This site poses a problem of mixed chemistry. It lies on a cytidyltransferase-like domain-containing protein from an Acidobacteriaceae bacterium, where nonpolar side chains are interspersed with arginines and acidic residues across helices and loops. A binder must cover the nonpolar surface without burying unpaired charge. All structures and binding outcomes here are predicted, not measured.

Target sequence: MSLDTRSKIITEQKAAALVQNRPVKLVSGHFDPLLPQHVRELRRAAAADELLIVTVTNPPDPLLPPRARAELVAALAAVDYVIMSDAPSVQEDSAFTVKFIDLVMERHSRLST

Starting 78-residue minibinder: MSEEELEKLAKELAEEFEKFFEEFFEDEEDEESEELLKQFSDSVMEILREIREGKSPNFKDLAELYVEQFKKLLKKLR

Co-folded model of the target and the binder:
């Protein structure tokens, strides 16, 4: 049985137990939306002998539903588990990602007003 | 999901992005704008291939979810 993406989304309690019992790499971000640079960065973070656990956090005015973002991140082969959390995220994005997000956010802000 | 089905999904998203890009940058035709469009098109295929490589039993649904979510986002921005 392959991993179902919904089964890869776990609670913080389960993640804490995993961390205590084996090597884990922790990464966090909004993934709003999931962009190619995010995927490449997660692949580079993955290591053969570590679980990669990704925390999907929320920006103040998210563009995409948080469950959808978590499910898409969980779909990636490099990602072992995903946590949905309200914790702030500090993640550096590529120049392309920053420019694209800026354009999307600018246009979204105009539609909201 | 076959490579053909994946290419169809990617083409649909690329067409939506081209409409968005054309509308968003209508007053500026420059090398940076053309490069951004090319980077987006290449990157969509990369994500769809990564989702496929995850080998989830529901891979097709996930690929379609990505395309639909992004199409919704682009439509909201027009």
């Amino acid at each position: 049985m392959s991993l179902d993406t919904r089964s890869k989304i776990i609670t913080e309690q389960k993640a804490a137990a995993l961390v205590q019992n084996r090597p884990v790499k922790l990464v966090s971000g909004h993934f709003d939306p999931l962009l190619p640079q995010h995927v490449r960065e997660l692949r580079r973070a993955a290591a053969a002998d570590e679980l990669l656990i990704v925390t999907v956090t929320n920006p103040p005015d998210p563009l995409l539903p948080p469950r959808a973002r978590a499910e898409l991140v969980a779909a990636l082969a490099a990602v072992d588990y995903v946590i949905m959390s309200d914790a702030p995220s500090v993640q550096e994005d590529s120049a392309f990602t920053v420019k694209f997000i800026d354009l999307v956010m600018e246009r979204h802000s105009r539609l909201s007003t | 999901m076959s490579e053909e089905e994946l290419e169809k999904l990617a083409k649909e998203l690329a067409e939506e992005f081209e409409k968005f890009f054309e509308e968003f940058f209508e007053d500026e035709e420059d090398e940076e704008s053309e490069e951004l469009l090319k980077q987006f098109s290449d990157s969509v295929m990369e994500i769809l291939r990564e989702i496929r490589e995850g080998k989830s039993p529901n891979f097709k649904d996930l690929a379609e979810l990505y395309v639909e979510q992004f199409k919704k986002l682009l439509k909201k921005l027009r």

Each round is compared with the parent sequence, the best design so far. Substitutions are always in the binder, which starts without a reliably modelled binding mode.

## Round 1: L65I and L77F

Both leucines lie in helix 3, with no assignable contacts. The variant is predicted to bind about as well as the parent sequence. It still lacks a credible placement, and neither substitution is kept.

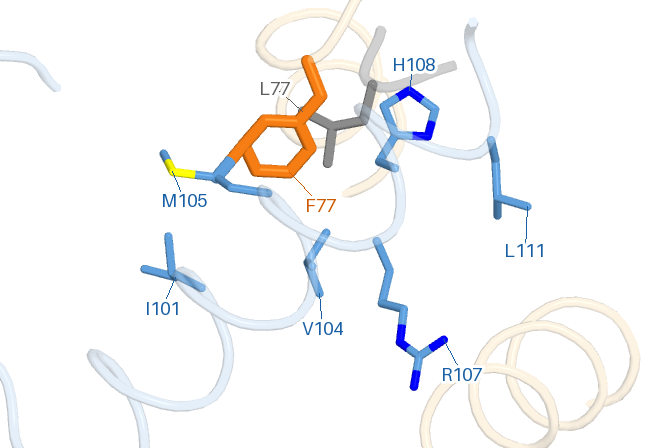
L77F near target V104, M105 and H108, with the old side chain gray, the new one orange and target residues blue. Here and below, any dashes link polar atoms that lie close in one sampled model; the text follows the consensus of the predictions, so the two can differ.

## Round 2: F17M and E46A

F17 in helix 1 and E46 in helix 2 likewise have no established partners. The computed result is a loss for binding. The complex remains too uncertain for contacts to explain this, and the starting sequence stays.

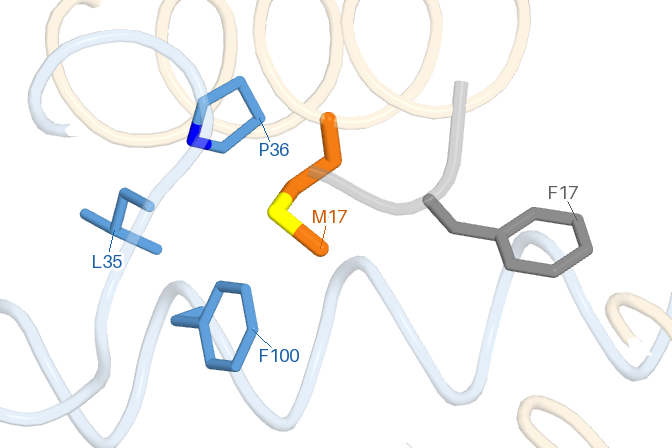
F17M with target L35, P36 and F100, the old binder overlaid on the new pose.

## Round 3: Q39I and E53K

These substitutions replace polar residues in helix 2, neither with known contacts. The model indicates a large gain, and the variant becomes the parent sequence. A defined complex emerges, with binder I39 against target F100. Burying isoleucine there plausibly helps, whereas binder K53 approaches the similarly charged target R43, but the two contributions are not separated.

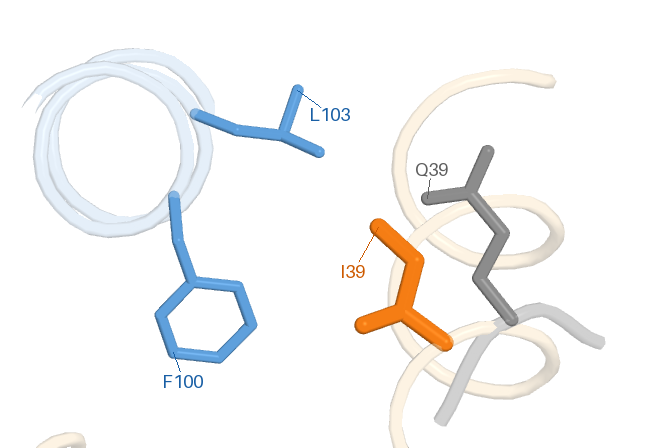
Q39I with target F100 and L103, the old binder overlaid on the new pose.

## Round 4: K53R and L73A

K53 sits near target R43, and L73 in helix 3 rests against target L63, F100 and I101. The pair is predicted to be unfavorable and is discarded. Arginine preserves the like-charge pairing, while alanine reaches only target L63, so lost nonpolar packing is the likelier cause.

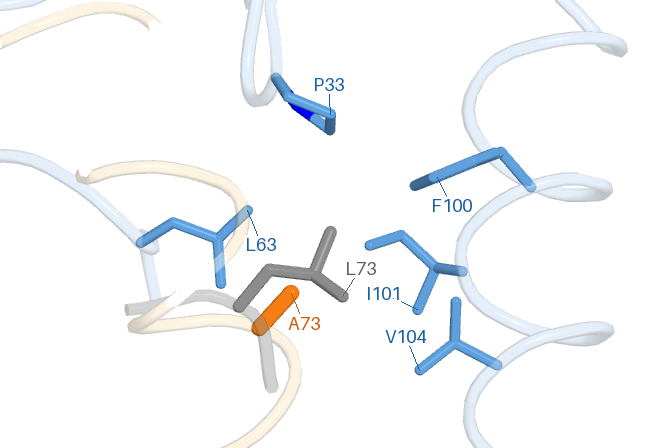
L73A with target L63, F100 and I101.

## Round 5: F24L and F25I

In helix 1, F24 contacts target H108, and F25 contacts target R107 and L111. The variant is expected to bind less strongly and is not kept. Binder L24 has no persistent partner and I25 only grazes target R107, suggesting that these smaller side chains cannot replace the rings.

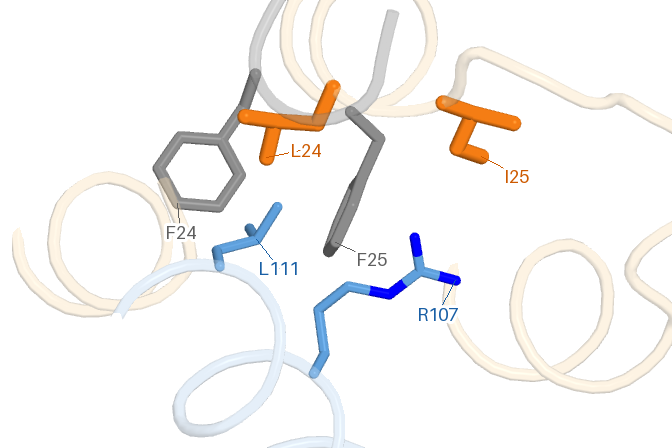
F24L and F25I with target R107 and L111, the old binder overlaid on the new pose.

## Round 6: L36Y and E46L

Both positions are in helix 2. L36 lies against target L103, V104 and R107, while E46 touches target P36 and forms a salt bridge with target R40. A large loss is predicted, and the pair is rejected. No reliable complex remains. Tyrosine may crowd the leucine's site, and leucine cannot supply the salt bridge; either could be responsible.

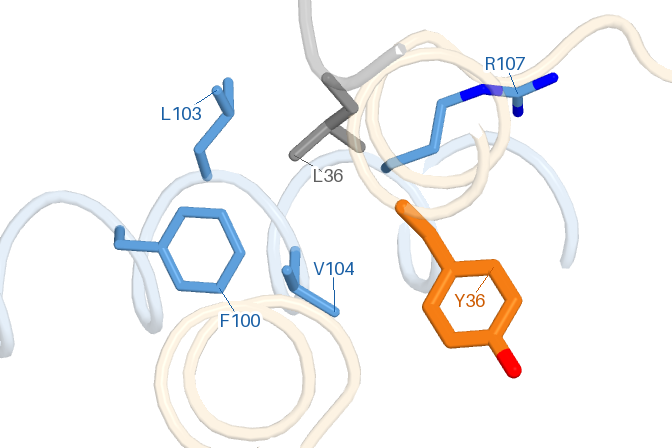
L36Y with target L103, V104 and R107, the variant overlaid on the earlier pose.

## Round 7: F24S and F25Q

Polar residues replace the phenylalanines that cover target H108, R107 and L111. The model scores this as a setback, so the parent sequence stands. Binder S24 just brushes target L111, and Q25 makes no lasting contact. Binder F17, F20 and F21 gain contacts, apparently too little to compensate, while I39 leaves target F100.

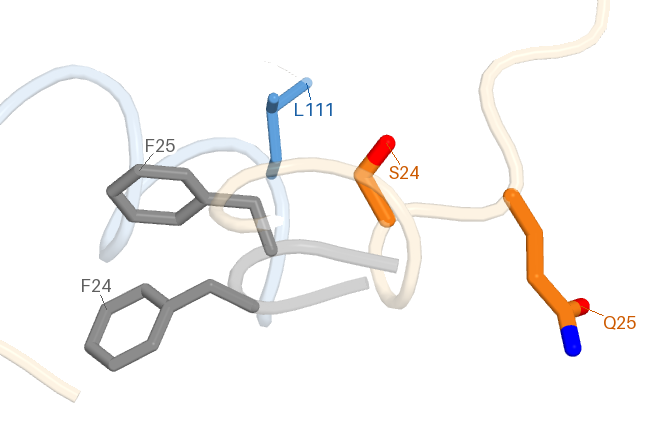
F24S and F25Q with target L111, the old binder overlaid on the new pose.

## Round 8: D30F and Q69D

Loop residue D30 pairs with target R107. Q69 in helix 3 contacts target P33 and L64 and hydrogen-bonds to the target's L34 backbone. The substitutions are predicted to be strongly unfavorable and are dropped. The binder loses its defined placement, perhaps because phenylalanine cannot form the salt bridge and aspartate lacks glutamine's reach and hydrogen-bond donor.

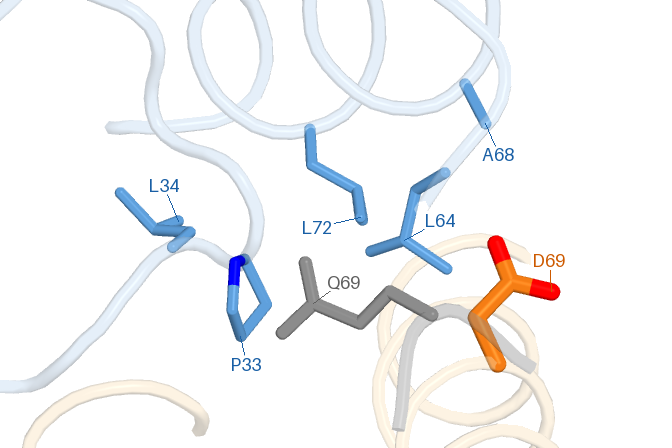
Q69D with target P33, L34 and L64.

## Round 9: E35D and L62R

E35 in helix 2 skims target L103, and L62 in helix 3 lies against target E71 and A75. Predicted binding is much weaker, and the variant is set aside. Binder D35 has no stable contact, while R62 keeps target A75 and forms a salt bridge with target E71. That bridge may not repay the packing lost elsewhere, including binder L73 on target F100.

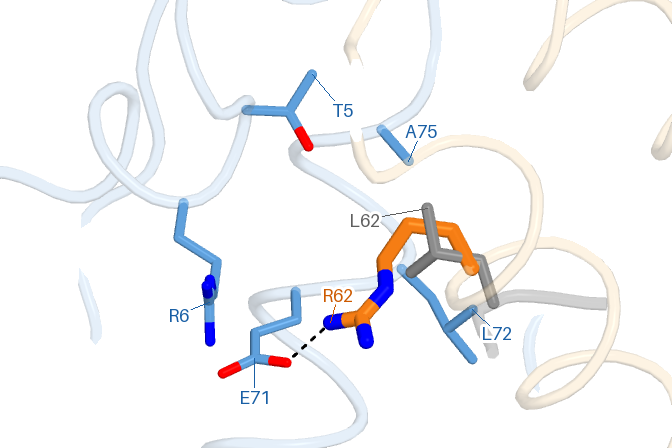
L62R with target E71, L72 and A75.

## Round 10: F25D and K55A

F25 covers target R107 and L111, while loop residue K55 lightly touches target L3. The computed outcome is a loss, and neither is retained. Both new residues lack steady partners, despite aspartate's potential to pair with arginine. Binder F70 and L73 also lose target L35 and F100, respectively. Removal of the ring again appears costly, though it is never tested alone.

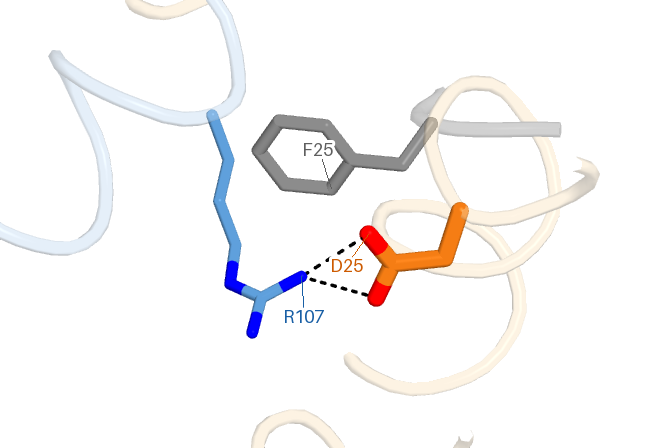
F25D with target R107, the old binder overlaid on the new pose.

## Round 11: F24H and K55V

F24 contacts target H108, and K55 has only marginal contact with target L3. The pair is modelled as unfavorable and is not adopted. Histidine keeps the contact and valine gains target T5 and A75, so local contacts do not explain the result. The cost may lie elsewhere, as binder L36 leaves target V104 and I39 leaves target F100.

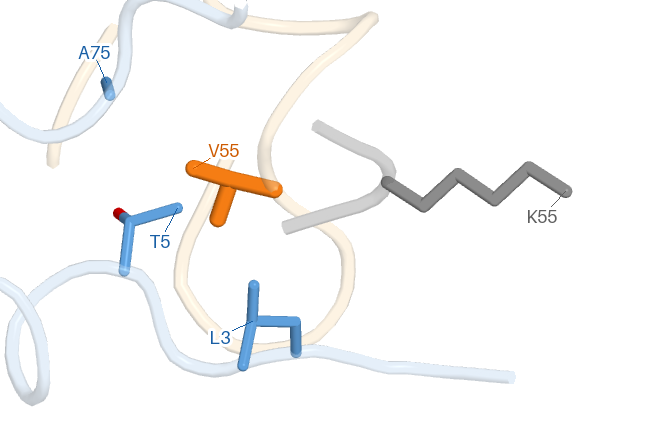
K55V with target L3, T5 and A75.

## Round 12: N58I and Y66T

Loop residue N58 grazes target T5 and R6. Y66 in helix 3 contacts target L34 and L72 and hydrogen-bonds to the L34 backbone. The variant is predicted to bind more strongly and becomes the parent sequence.

Binder I58 lies along target R6, while T66 scarcely reaches target L72. Binder I39 gains target L103, I47 gains target L35, and E35 replaces D30 as the salt-bridge partner of target R107. Removing the bulky tyrosine may let helix 2 settle closer, although the isoleucine could also account for the gain.

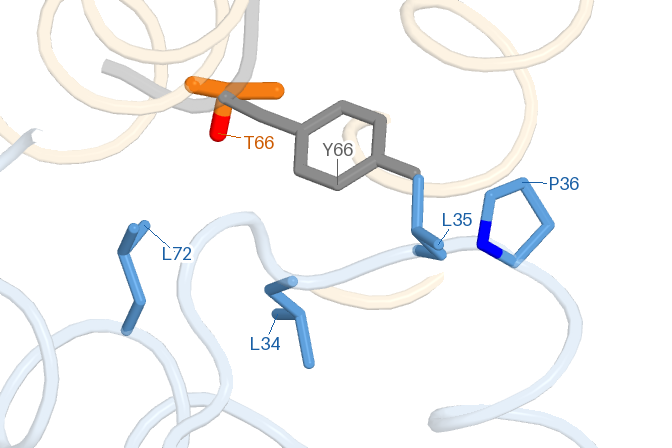
Y66T with target L34, L35, P36 and L72.

## Round 13: E68A and Q69Y

In helix 3, E68 brushes target L64, while Q69 contacts target P33, L34 and L64 and bonds to the L34 backbone. The prediction is a large loss, and both are rejected. Binder A68 loses contact. Y69 packs broadly and hydrogen-bonds to target D32 and the target's F31 backbone, but gives up the L34 bond. Together with round 8, this suggests that glutamine's particular fit matters more than contact area.

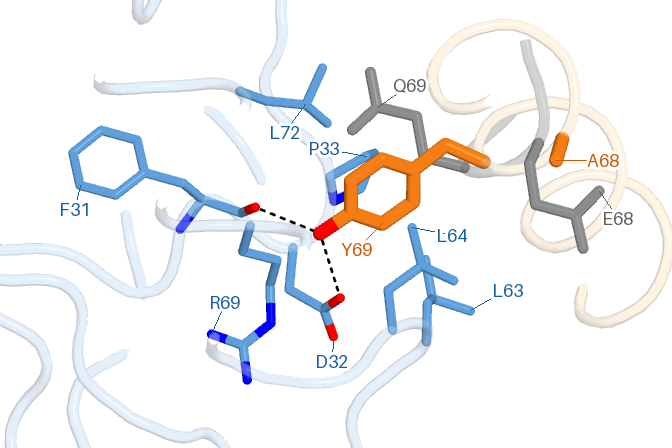
Q69Y and E68A with target F31, D32, P33 and L64.

## Round 14: E32Q and E50P

In helix 2, E32 just reaches target R107, while E50 contacts target V39 and pairs with target R43. The combination is computed to be highly unfavorable and is discarded. The binder shifts: Q32 hydrogen-bonds to target E106 and R110, P50 meets target A77, and F40 leaves target V104. Proline removes the salt bridge and probably distorts the helix.

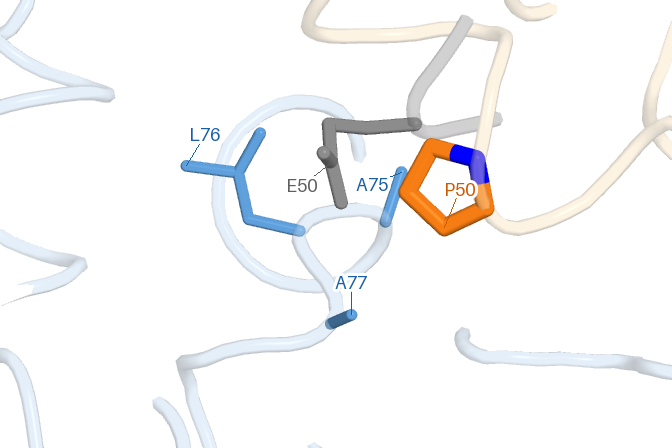
E50P with target A75, L76 and A77, the old binder overlaid on the new pose.

## Round 15: D27K and K76R

Loop residue D27 has no regular partner, and K76 in helix 3 engages target D61 through a salt bridge and a backbone hydrogen bond. Predicted binding is essentially unchanged, so the parent sequence stays. Binder K27 remains free, while R76 keeps both interactions and adds contacts with target P62 and L63. Either cation appears adequate at 76.

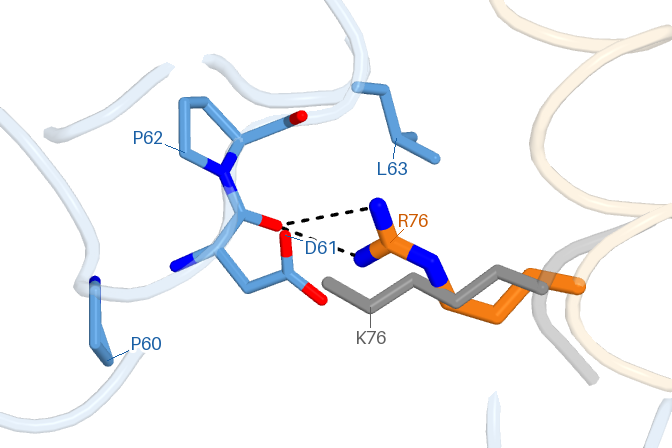
K76R with target D61, P62 and L63.

## Round 16: R52K and P57E

R52 in helix 2 makes no sustained contact, and loop residue P57 rests on target D4. The model indicates a gain, and the variant becomes the parent sequence. Binder K52 remains unengaged, but E57 and K55 now form backbone-to-backbone hydrogen bonds with target L3. Replacing proline supplies an amide hydrogen and changes the loop's freedom, which may outweigh placing glutamate near target D4.

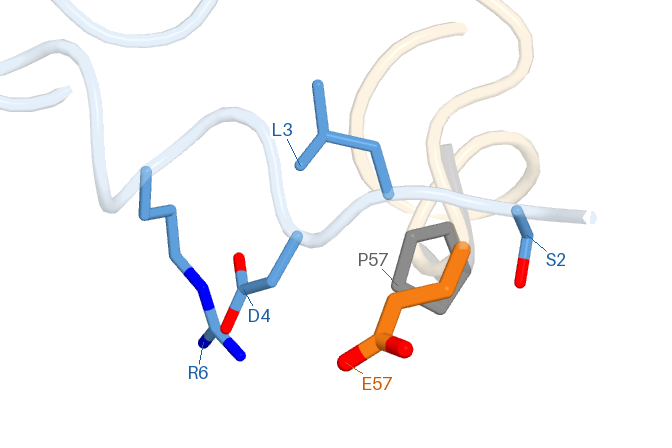
P57E with target S2, L3, D4 and R6.

## Round 17: I47V and I51L

In helix 2, I47 covers target L34, L35 and P36, and I51 contacts target A75. The pair is predicted to be neutral and is not carried forward. Valine keeps the same partners and leucine adds target L72, while binder L36 loses target R107. Both positions seem to tolerate modest aliphatic changes.

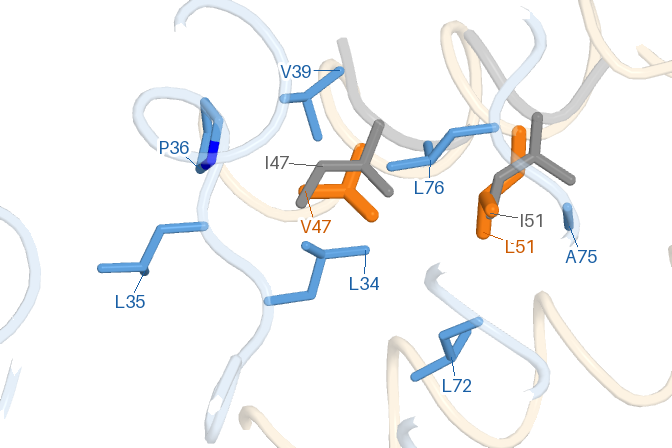
I47V and I51L with target L34, L35, P36, L72 and A75.

## Resulting design and site preferences

The best design, from round 16, carries Q39I, R52K, E53K, P57E, N58I and Y66T. It is predicted to bind far better than the start, with a confidently modelled interface.

Final sequence: MSEEELEKLAKELAEEFEKFFEEFFEDEEDEESEELLKIFSDSVMEILREIKKGKSEIFKDLAELTVEQFKKLLKKLR

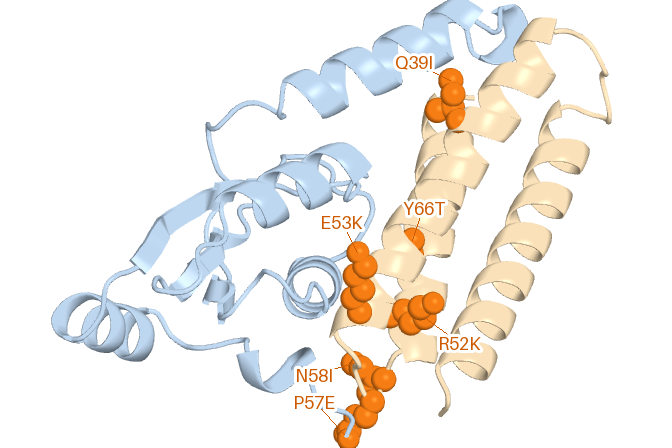
The final complex, with the target pale blue, the binder pale orange and the substituted side chains as orange spheres.

The predictions favor a nonpolar center, although paired substitutions leave individual contributions uncertain. Binder L36, I39, F40, F70, L73 and L77 cover the surface around target F100 and V104. Aliphatic residues at binder 47, 51, 62 and 65 cover target L34 to P36, L72 and A75, and phenylalanines are preferred at binder 24 and 25.

Around this center, the models favor binder glutamates at 28, 35, 46 and 50, facing target R110, R107, R40 and R43, respectively, and a cation at 76 for target D61. They also favor glutamine at 69 for the target's L34 backbone, isoleucine at 58 paired with threonine at 66, and a loop at 55 to 57 able to bond with the target's L3 backbone.

The predictions argue against shrinking binder 25 or 73, placing tyrosine at 36 or 69, putting charge at 62, or introducing proline into helix 2. They give no reason to accept new contacts at the expense of the central packing.